# Designing a nanobody against a bacterial response regulatory domain

The target, from a bacterial response regulatory domain-containing protein: MGIESVKPKLIIVDDEALICEIYSEYFSQNGFDVFTANSVIEAIKIIKAKNPDIILSDVVMPVQDGFNLFEKVQLYNPSTPFVFMTGYEQDKRILKRLAKIGKKCITKPIRLDKLLELIKSEIKE

The starting nanobody (VHH): QVQLVESGGGLVQAGGSLRLSCAASGRNFSEYSVGWFRQAPGKERDIVAAISRDGKQIYYADSVKGRFTISRDNAKNTVYLQMNSLKPEDTAVYYCNAFRRRGDSGRPESSWGQGTQVTVSS

Predicted complex (target, then binder):
């Protein structure tokens, strides 16, 4: 049982608002200070204002995608842990780009308890 | 602020069905998404299903897909969870949760019910 006084900050970026609400509630119950964004533009504003400890982003989003977000975060703060989510594990273009980036990607659907374990491990490294 | 009361729990044999209700009081229930969560003894509270404000987006945990159905009736300020083909591992206290984003901070706002016990016997 930890007695830490400061919760780690997580931002969840997904254009599916219900996903953001579900994940936000789950991680908030599990010791995180959670922020959400439904677009890359919104996410960047929050990231700059809140300086989160980890970013969880969907890959496929309209207008600007998770790769665009990743590139902008790399320019701003390359040390911030970044985890992708995708439901498009069969799309070879997405897979190739994820491999070049070398970041972890979670294939949806995923059990929330497994996602929690992964997110905790990314912060501790 | 919205207040929630769950009902419809009870004891049922494996393979049976139950229908849970989450009745809301207070204004603006239609502005909230609603989730059903469950907590078995000694385990963390897990999401079961969720439904968006307008009822058009729905989420199910893999363990309940095809067996459980979530729906909402905003005129009655109520969300339902129809649970079919129940298994002993579905035994838990079931909670409903209404949540929405706070508009000026990006933080969620949520309210929880007191829970209703579901016990599935073998």
């Amino acid at each position: 049982m930890g007695i830490e006084s400061v919760k780690p900050k997580l931002i969840i970026v997904d254009d599916e608002a219900l996903i953001c609400e579900i994940y936000s509630e789950y991680f908030s119950q599990n010791g995180f200070d959670v922020f959400t964004a439904n677009s890359v533009i919104e996410a960047i504003k929050i990231i700059k204002a809140k300086n989160p400890d980890i970013i969880l982003s969907d890959v496929v989003m309209p207008v600007q995608d998770g790769f665009n977000l990743f590139e902008k975060v790399q320019l701003y703060n390359p040390s911030t842990p970044f985890v992708f989510m995708t439901g498009y594990e069969q799309d070879k273009r997405i897979l190739k780009r994820l491999a070049k980036i070398g970041k972890k990607c979670i294939t949806k659907p995923i059990r929330l308890d497994k996602l929690l374990e992964l997110i905790k491990s990314e912060i501790k490294e | 602020q919205v207040q929630l009361v769950e009902s419809g729990g009870g004891l049922v044999q494996a393979g049976g069905s139950l229908r849970l209700s989450c009745a809301a009081s207070g204004r603006n229930f239609s502005e909230y998404s609603v989730g059903w969560f469950r907590q078995a003894p000694g385990k963390e509270r897990d999401i079961v299903a969720a439904i968006s404000r307008d009822g058009k987006q729905i989420y199910y945990a893999d363990s309940v897909k095809g067996r459980f159905t979530i729906s909402r009736d905003n005129a009655k300020n109520t969300v339902y969870l129809q649970m079919n083909s129940l298994k002993p591992e579905d035994t838990a206290v079931y909670y409903c949760n209404a949540f929405r984003r706070r508009g000026d901070s990006g933080r969620p706002e949520s309210s929880w019910g007191q829970g209703t016990q579901v016990t599935v016997s073998s």

The site spans a target helix carrying Leu18, Glu21, Ile22 and Glu25, a strand from Asp33 to Ala37, and nearby Glu16, Asn38 and Glu42. The binder's CDR2 and framework lie against Ile22, while its CDR3 runs from the helix to the strand. Numbering is sequential along each chain rather than by an antibody scheme.

All structures and binding effects here are computed, not measured. Each design is made from the best one so far, the baseline, and compared with it.

## 1. P108S

The binder's Pro108, in CDR3, only grazes target Ser24, Ser28 and Val34. Serine brings a large predicted gain and joins the baseline. Ser108 hydrogen-bonds to target Glu21, the binder's Gly106 gains a backbone hydrogen bond to target Thr36, and binder Arg107 no longer sits near the like charge of target Lys50. Removing the rigid proline may let the loop settle.

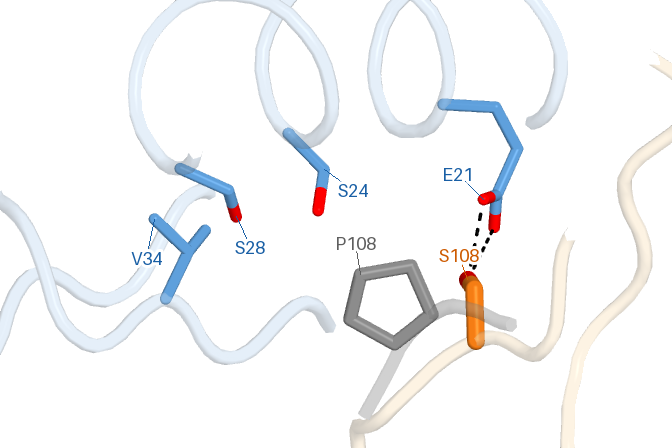
P108S, with the old side chain in gray, the new one in orange, and target Glu21, Ser24, Ser28 and Val34 in blue. Only one of the repeated predictions is pictured each time, with dashes for its possible hydrogen bonds; the discussion ignores those that don't recur across predictions.

## 2. A50L

Ala50, in the binder's CDR2, rests against target Leu18 and Ile22. With leucine, the design scores far below the baseline. No reliable complex emerges, which suggests that this hydrophobic spot has little room beyond a methyl group.

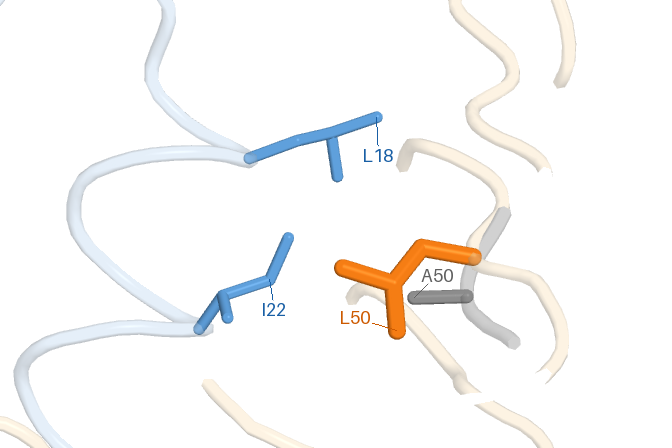
A50L beside target Leu18 and Ile22.

## 3. G106H

The binder's Gly106, in CDR3, makes two backbone hydrogen bonds with target Thr36, one to its main chain. Histidine is expected to hurt badly. His106 merely brushes target Val34 and Phe35, both bonds disappear, and binder Arg101 loses its bond to the Thr36 backbone. A side chain here probably pushes the loop off the strand.

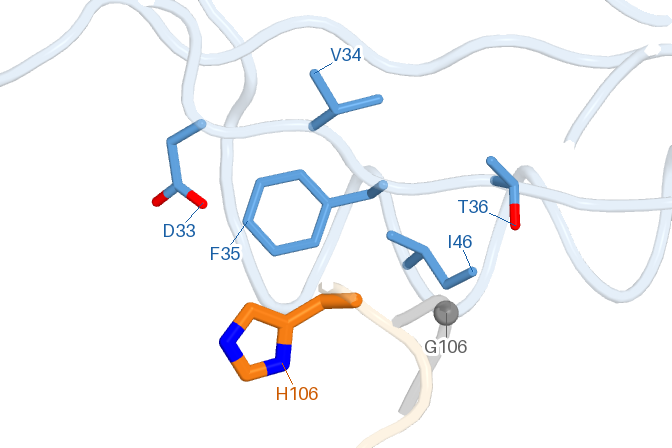
G106H with target Val34, Phe35 and Thr36.

## 4. S33R

In the baseline, the binder's CDR1 residue Ser33 lightly touches target Leu18. Predicted affinity is much lower with arginine. Yet Arg33 packs against Leu18 and Glu21 and forms a salt bridge with the latter, while binder Arg101 gains a hydrogen bond to target Asn38. These contacts do not explain the loss.

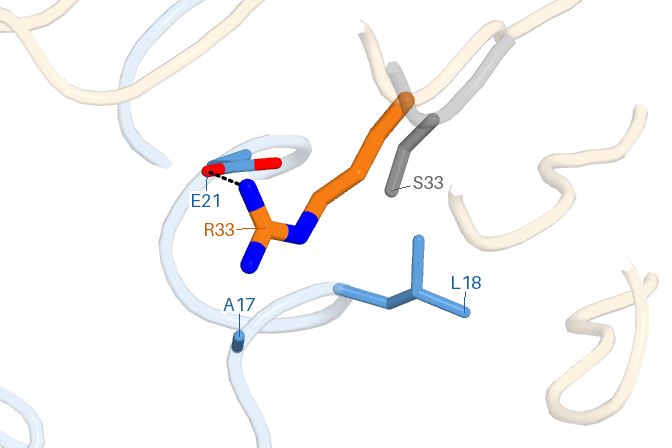
S33R near target Ala17, Leu18 and Glu21.

## 5. F99Y and S105E

In the binder's CDR3, Phe99 lies against target Leu18 and Glu21, and Ser105 skims target Phe35. The pair gives a predicted loss. Tyr99 packs against Glu21 alone, and Glu105 makes only faint contact with target Phe35 and Lys50. Binder Gly106 loses one bond to Thr36, and Arg107 is again near Lys50. The loop may have shifted, but neither substitution can be singled out.

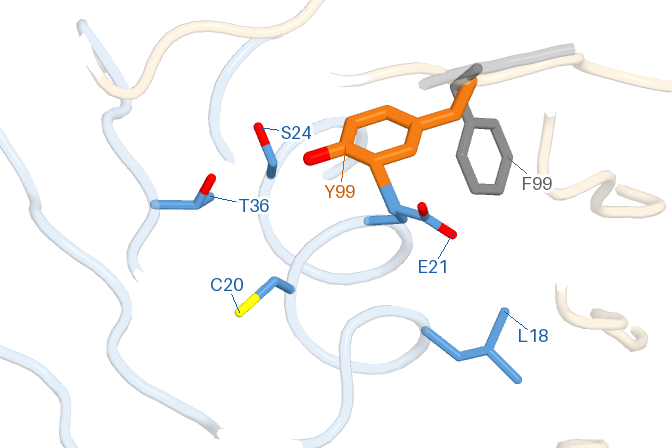
F99Y with target Leu18, Glu21 and Ser24.

## 6. A50P and I58F

Both binder positions are in CDR2, where Ala50 contacts target Leu18 and Ile22 and Ile58 just reaches Leu18. Changing them together is expected to hurt greatly. The model cannot place the binder with confidence. Proline might distort the strand or phenylalanine might crowd its neighbors, and this design cannot separate the two.

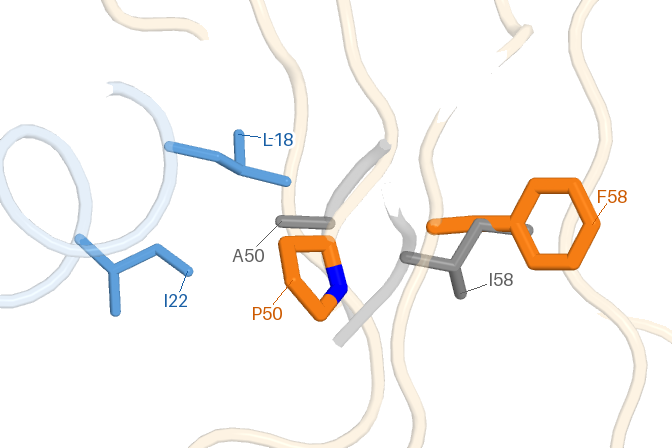
A50P and I58F with target Leu18 and Ile22.

## 7. I51Y and G106I

The binder's Ile51, in CDR2, has marginal contact with target Leu18, while Gly106 bonds to target Thr36. This combination scores far below the baseline. Its binding mode is uncertain. Losing the glycine is a plausible cause, given design 3, though the tyrosine may contribute.

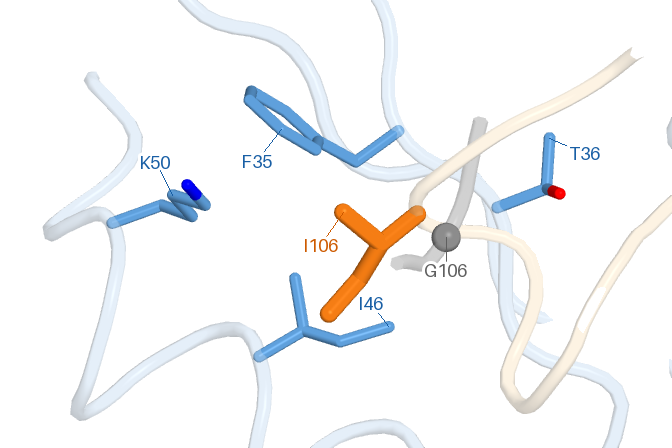
G106I, laid onto the baseline's pose, with target Phe35, Thr36, Ile46 and Lys50.

## 8. G106L

Here only the binder's Gly106, the backbone partner of target Thr36, changes. The result is a large predicted loss, with no dependable pose. Since both leucine and histidine fare poorly on their own, the position probably needs glycine's small size or backbone flexibility.

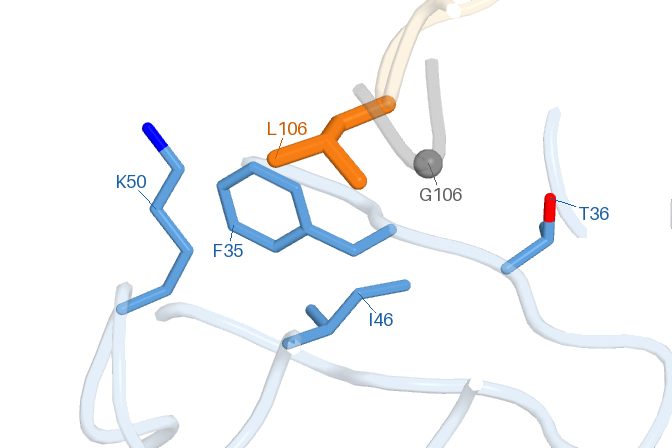
G106L near target Phe35, Thr36, Ile46 and Lys50.

## 9. Q57W and R107V

The binder's Gln57, in CDR2, grazes target Glu16 and Leu18. Its Arg107 forms a salt bridge with target Asp33 and lies against Phe35. Predicted affinity is far lower for the pair, and the complex cannot be modelled reliably. Valine cannot make that salt bridge and tryptophan adds bulk, so either could be responsible.

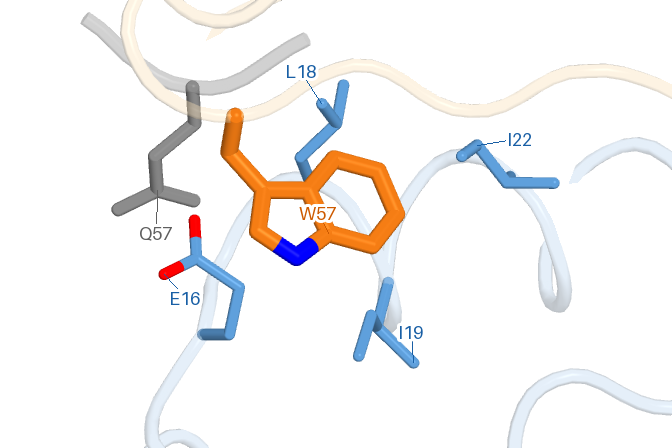
Q57W with target Glu16, Leu18, Ile19 and Ile22.

## 10. I58M and R101T

The binder's Ile58 sits at the fringe of target Leu18. Its Arg101, in CDR3, hydrogen-bonds to the backbone and side chain of target Thr36 and pairs with Glu42. Together the substitutions are expected to hurt. Met58 stays peripheral, Thr101 keeps one bond to Thr36 but no salt bridge, and binder Gly106 loses a bond to Thr36. The missing charge is a likely cause, though it is not tested alone.

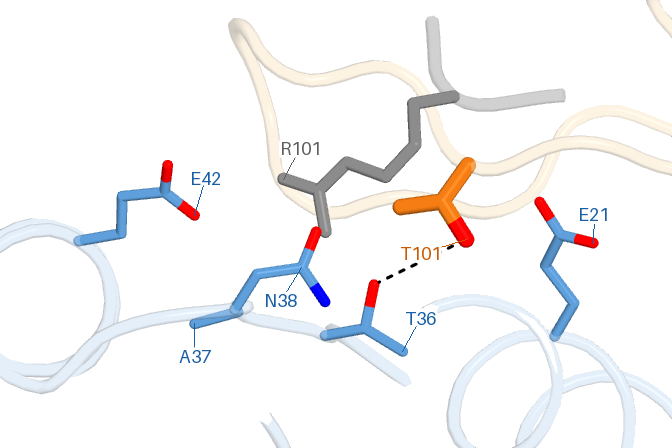
R101T with target Thr36, Asn38 and Glu42.

## 11. Q57R and S108V

The binder's Gln57 makes only light contact with target Glu16 and Leu18, and Ser108 hydrogen-bonds to target Glu21. The design scores above the baseline and replaces it. Arg57 packs against Glu16 and forms a salt bridge with it, while Val108 trades the hydrogen bond for packing against Glu21 and Ser24. Charge pairing, closer packing or both could account for the gain.

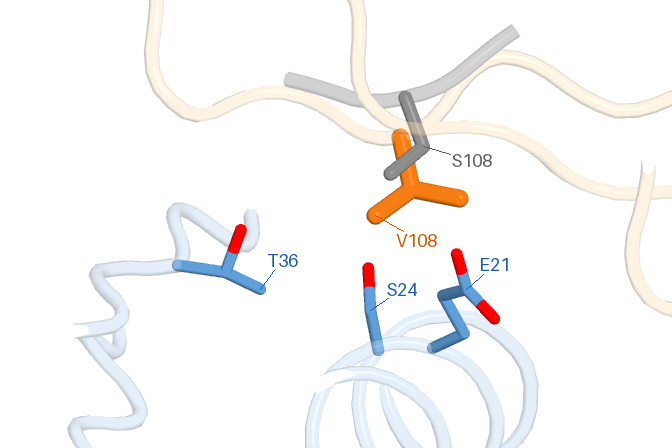
S108V with target Glu21, Ser24 and Thr36.

## 12. R101K

The binder's Arg101 links target Thr36 and Glu42. With lysine, predicted affinity is about the same, so arginine stays. Lys101 keeps the Glu42 salt bridge and hydrogen-bonds to target Asn38 instead of Thr36. A long, positive side chain seems to matter more than the exact hydrogen bonds.

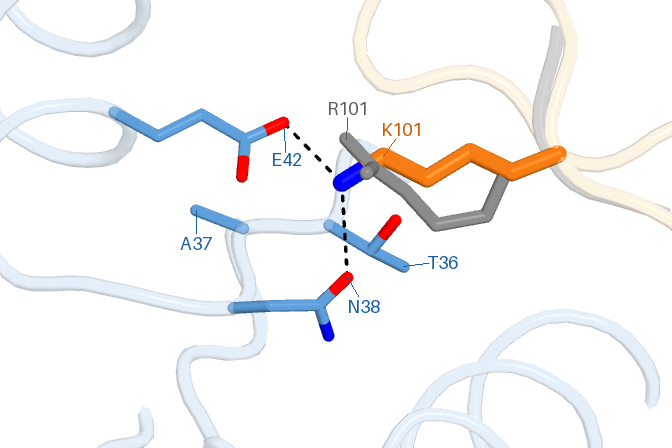
R101K with target Thr36, Ala37, Asn38 and Glu42.

## 13. R107K

The binder's Arg107 pairs with target Asp33 and rests on Phe35. Lysine scores about level with the baseline and is not carried forward. Lys107 preserves both contacts and hydrogen-bonds to the backbone of target Val34, while binder Tyr59 gains packing against target Ile19. Either basic residue apparently offers a charged tip for the aspartate and a hydrocarbon stem for the ring.

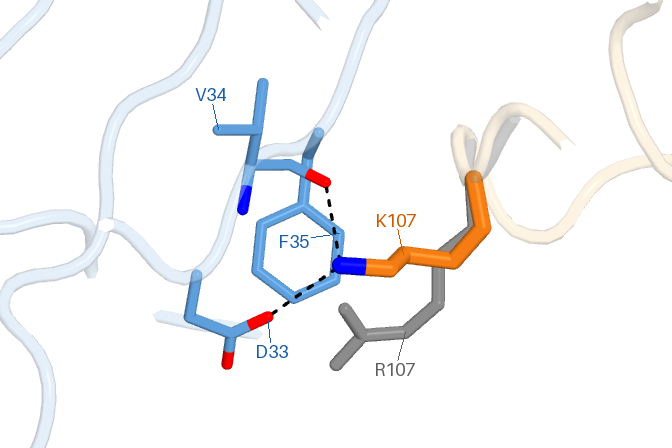
R107K beside target Asp33, Val34 and Phe35.

## 14. F99L

The ring of the binder's Phe99 contacts target Leu18 and Glu21. Leucine is expected to help, and it enters the baseline. Leu99 packs against target Glu21 and Glu25, and binder Arg101 gains contact with target Asn38. A smaller, branched side chain may fit the glutamates' hydrocarbon stems better than a ring does.

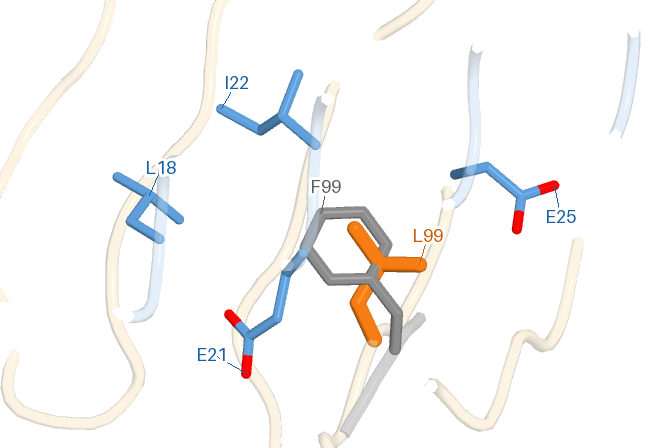
F99L with target Leu18, Glu21, Ile22 and Glu25.

## 15. I51L

The binder's Ile51 has only a glancing contact with target Leu18. Leucine brings a predicted loss, so isoleucine stays. Leu51 touches Leu18 just as lightly, leaving the result unexplained by the contacts.

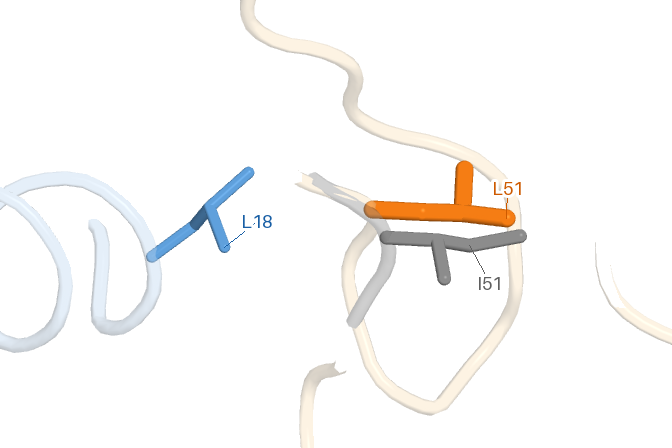
I51L near target Leu18.

## What this target wants from a binder

The best design overall is design 14: QVQLVESGGGLVQAGGSLRLSCAASGRNFSEYSVGWFRQAPGKERDIVAAISRDGKRIYYADSVKGRFTISRDNAKNTVYLQMNSLKPEDTAVYYCNALRRRGDSGRVESSWGQGTQVTVSS

It carries Q57R, F99L and P108V, scores far above the starting nanobody, and has a confidently predicted interface.

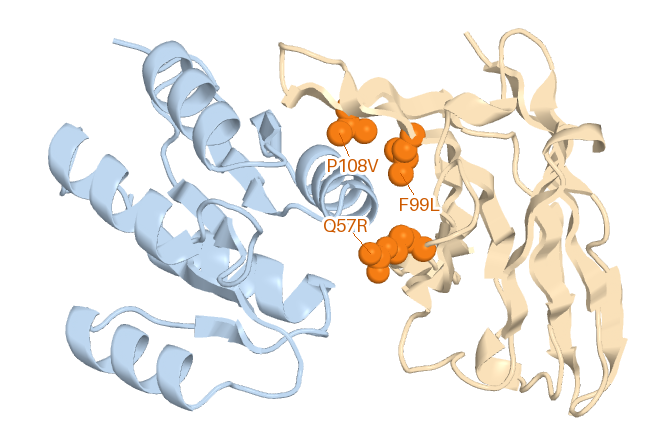
The final complex, with the target in pale blue, the binder in pale orange, and side chains that differ from the start as orange spheres.

The predictions favor a binder that meets the target's acidic residues with long, positive side chains. Arginine or lysine serves at binder position 101, facing Glu42, and at 107, facing Asp33 and Phe35. Arg57, opposite Glu16, fits the pattern, although its gain comes jointly with Val108. Along the target strand, they favor Gly106, whose backbone bonds to Thr36.

Against the helix, they favor compact side chains: Ala50 at target Leu18 and Ile22, leucine over phenylalanine at 99, and serine or valine over proline at 108. Ser33 hydrogen-bonds to target Glu21 in the final model, and Ile51 is preferred to leucine. The binder's Ile47 and Tyr59 cover target Ile22, and its Ser110 and Trp112 hydrogen-bond to Glu25, though these four are never varied.

The predictions argue against bulk at binder positions 33, 50 and 106, even when it adds a salt bridge, as Arg33 does. Less certainly, they also argue against removing the positive charge at 101 or 107.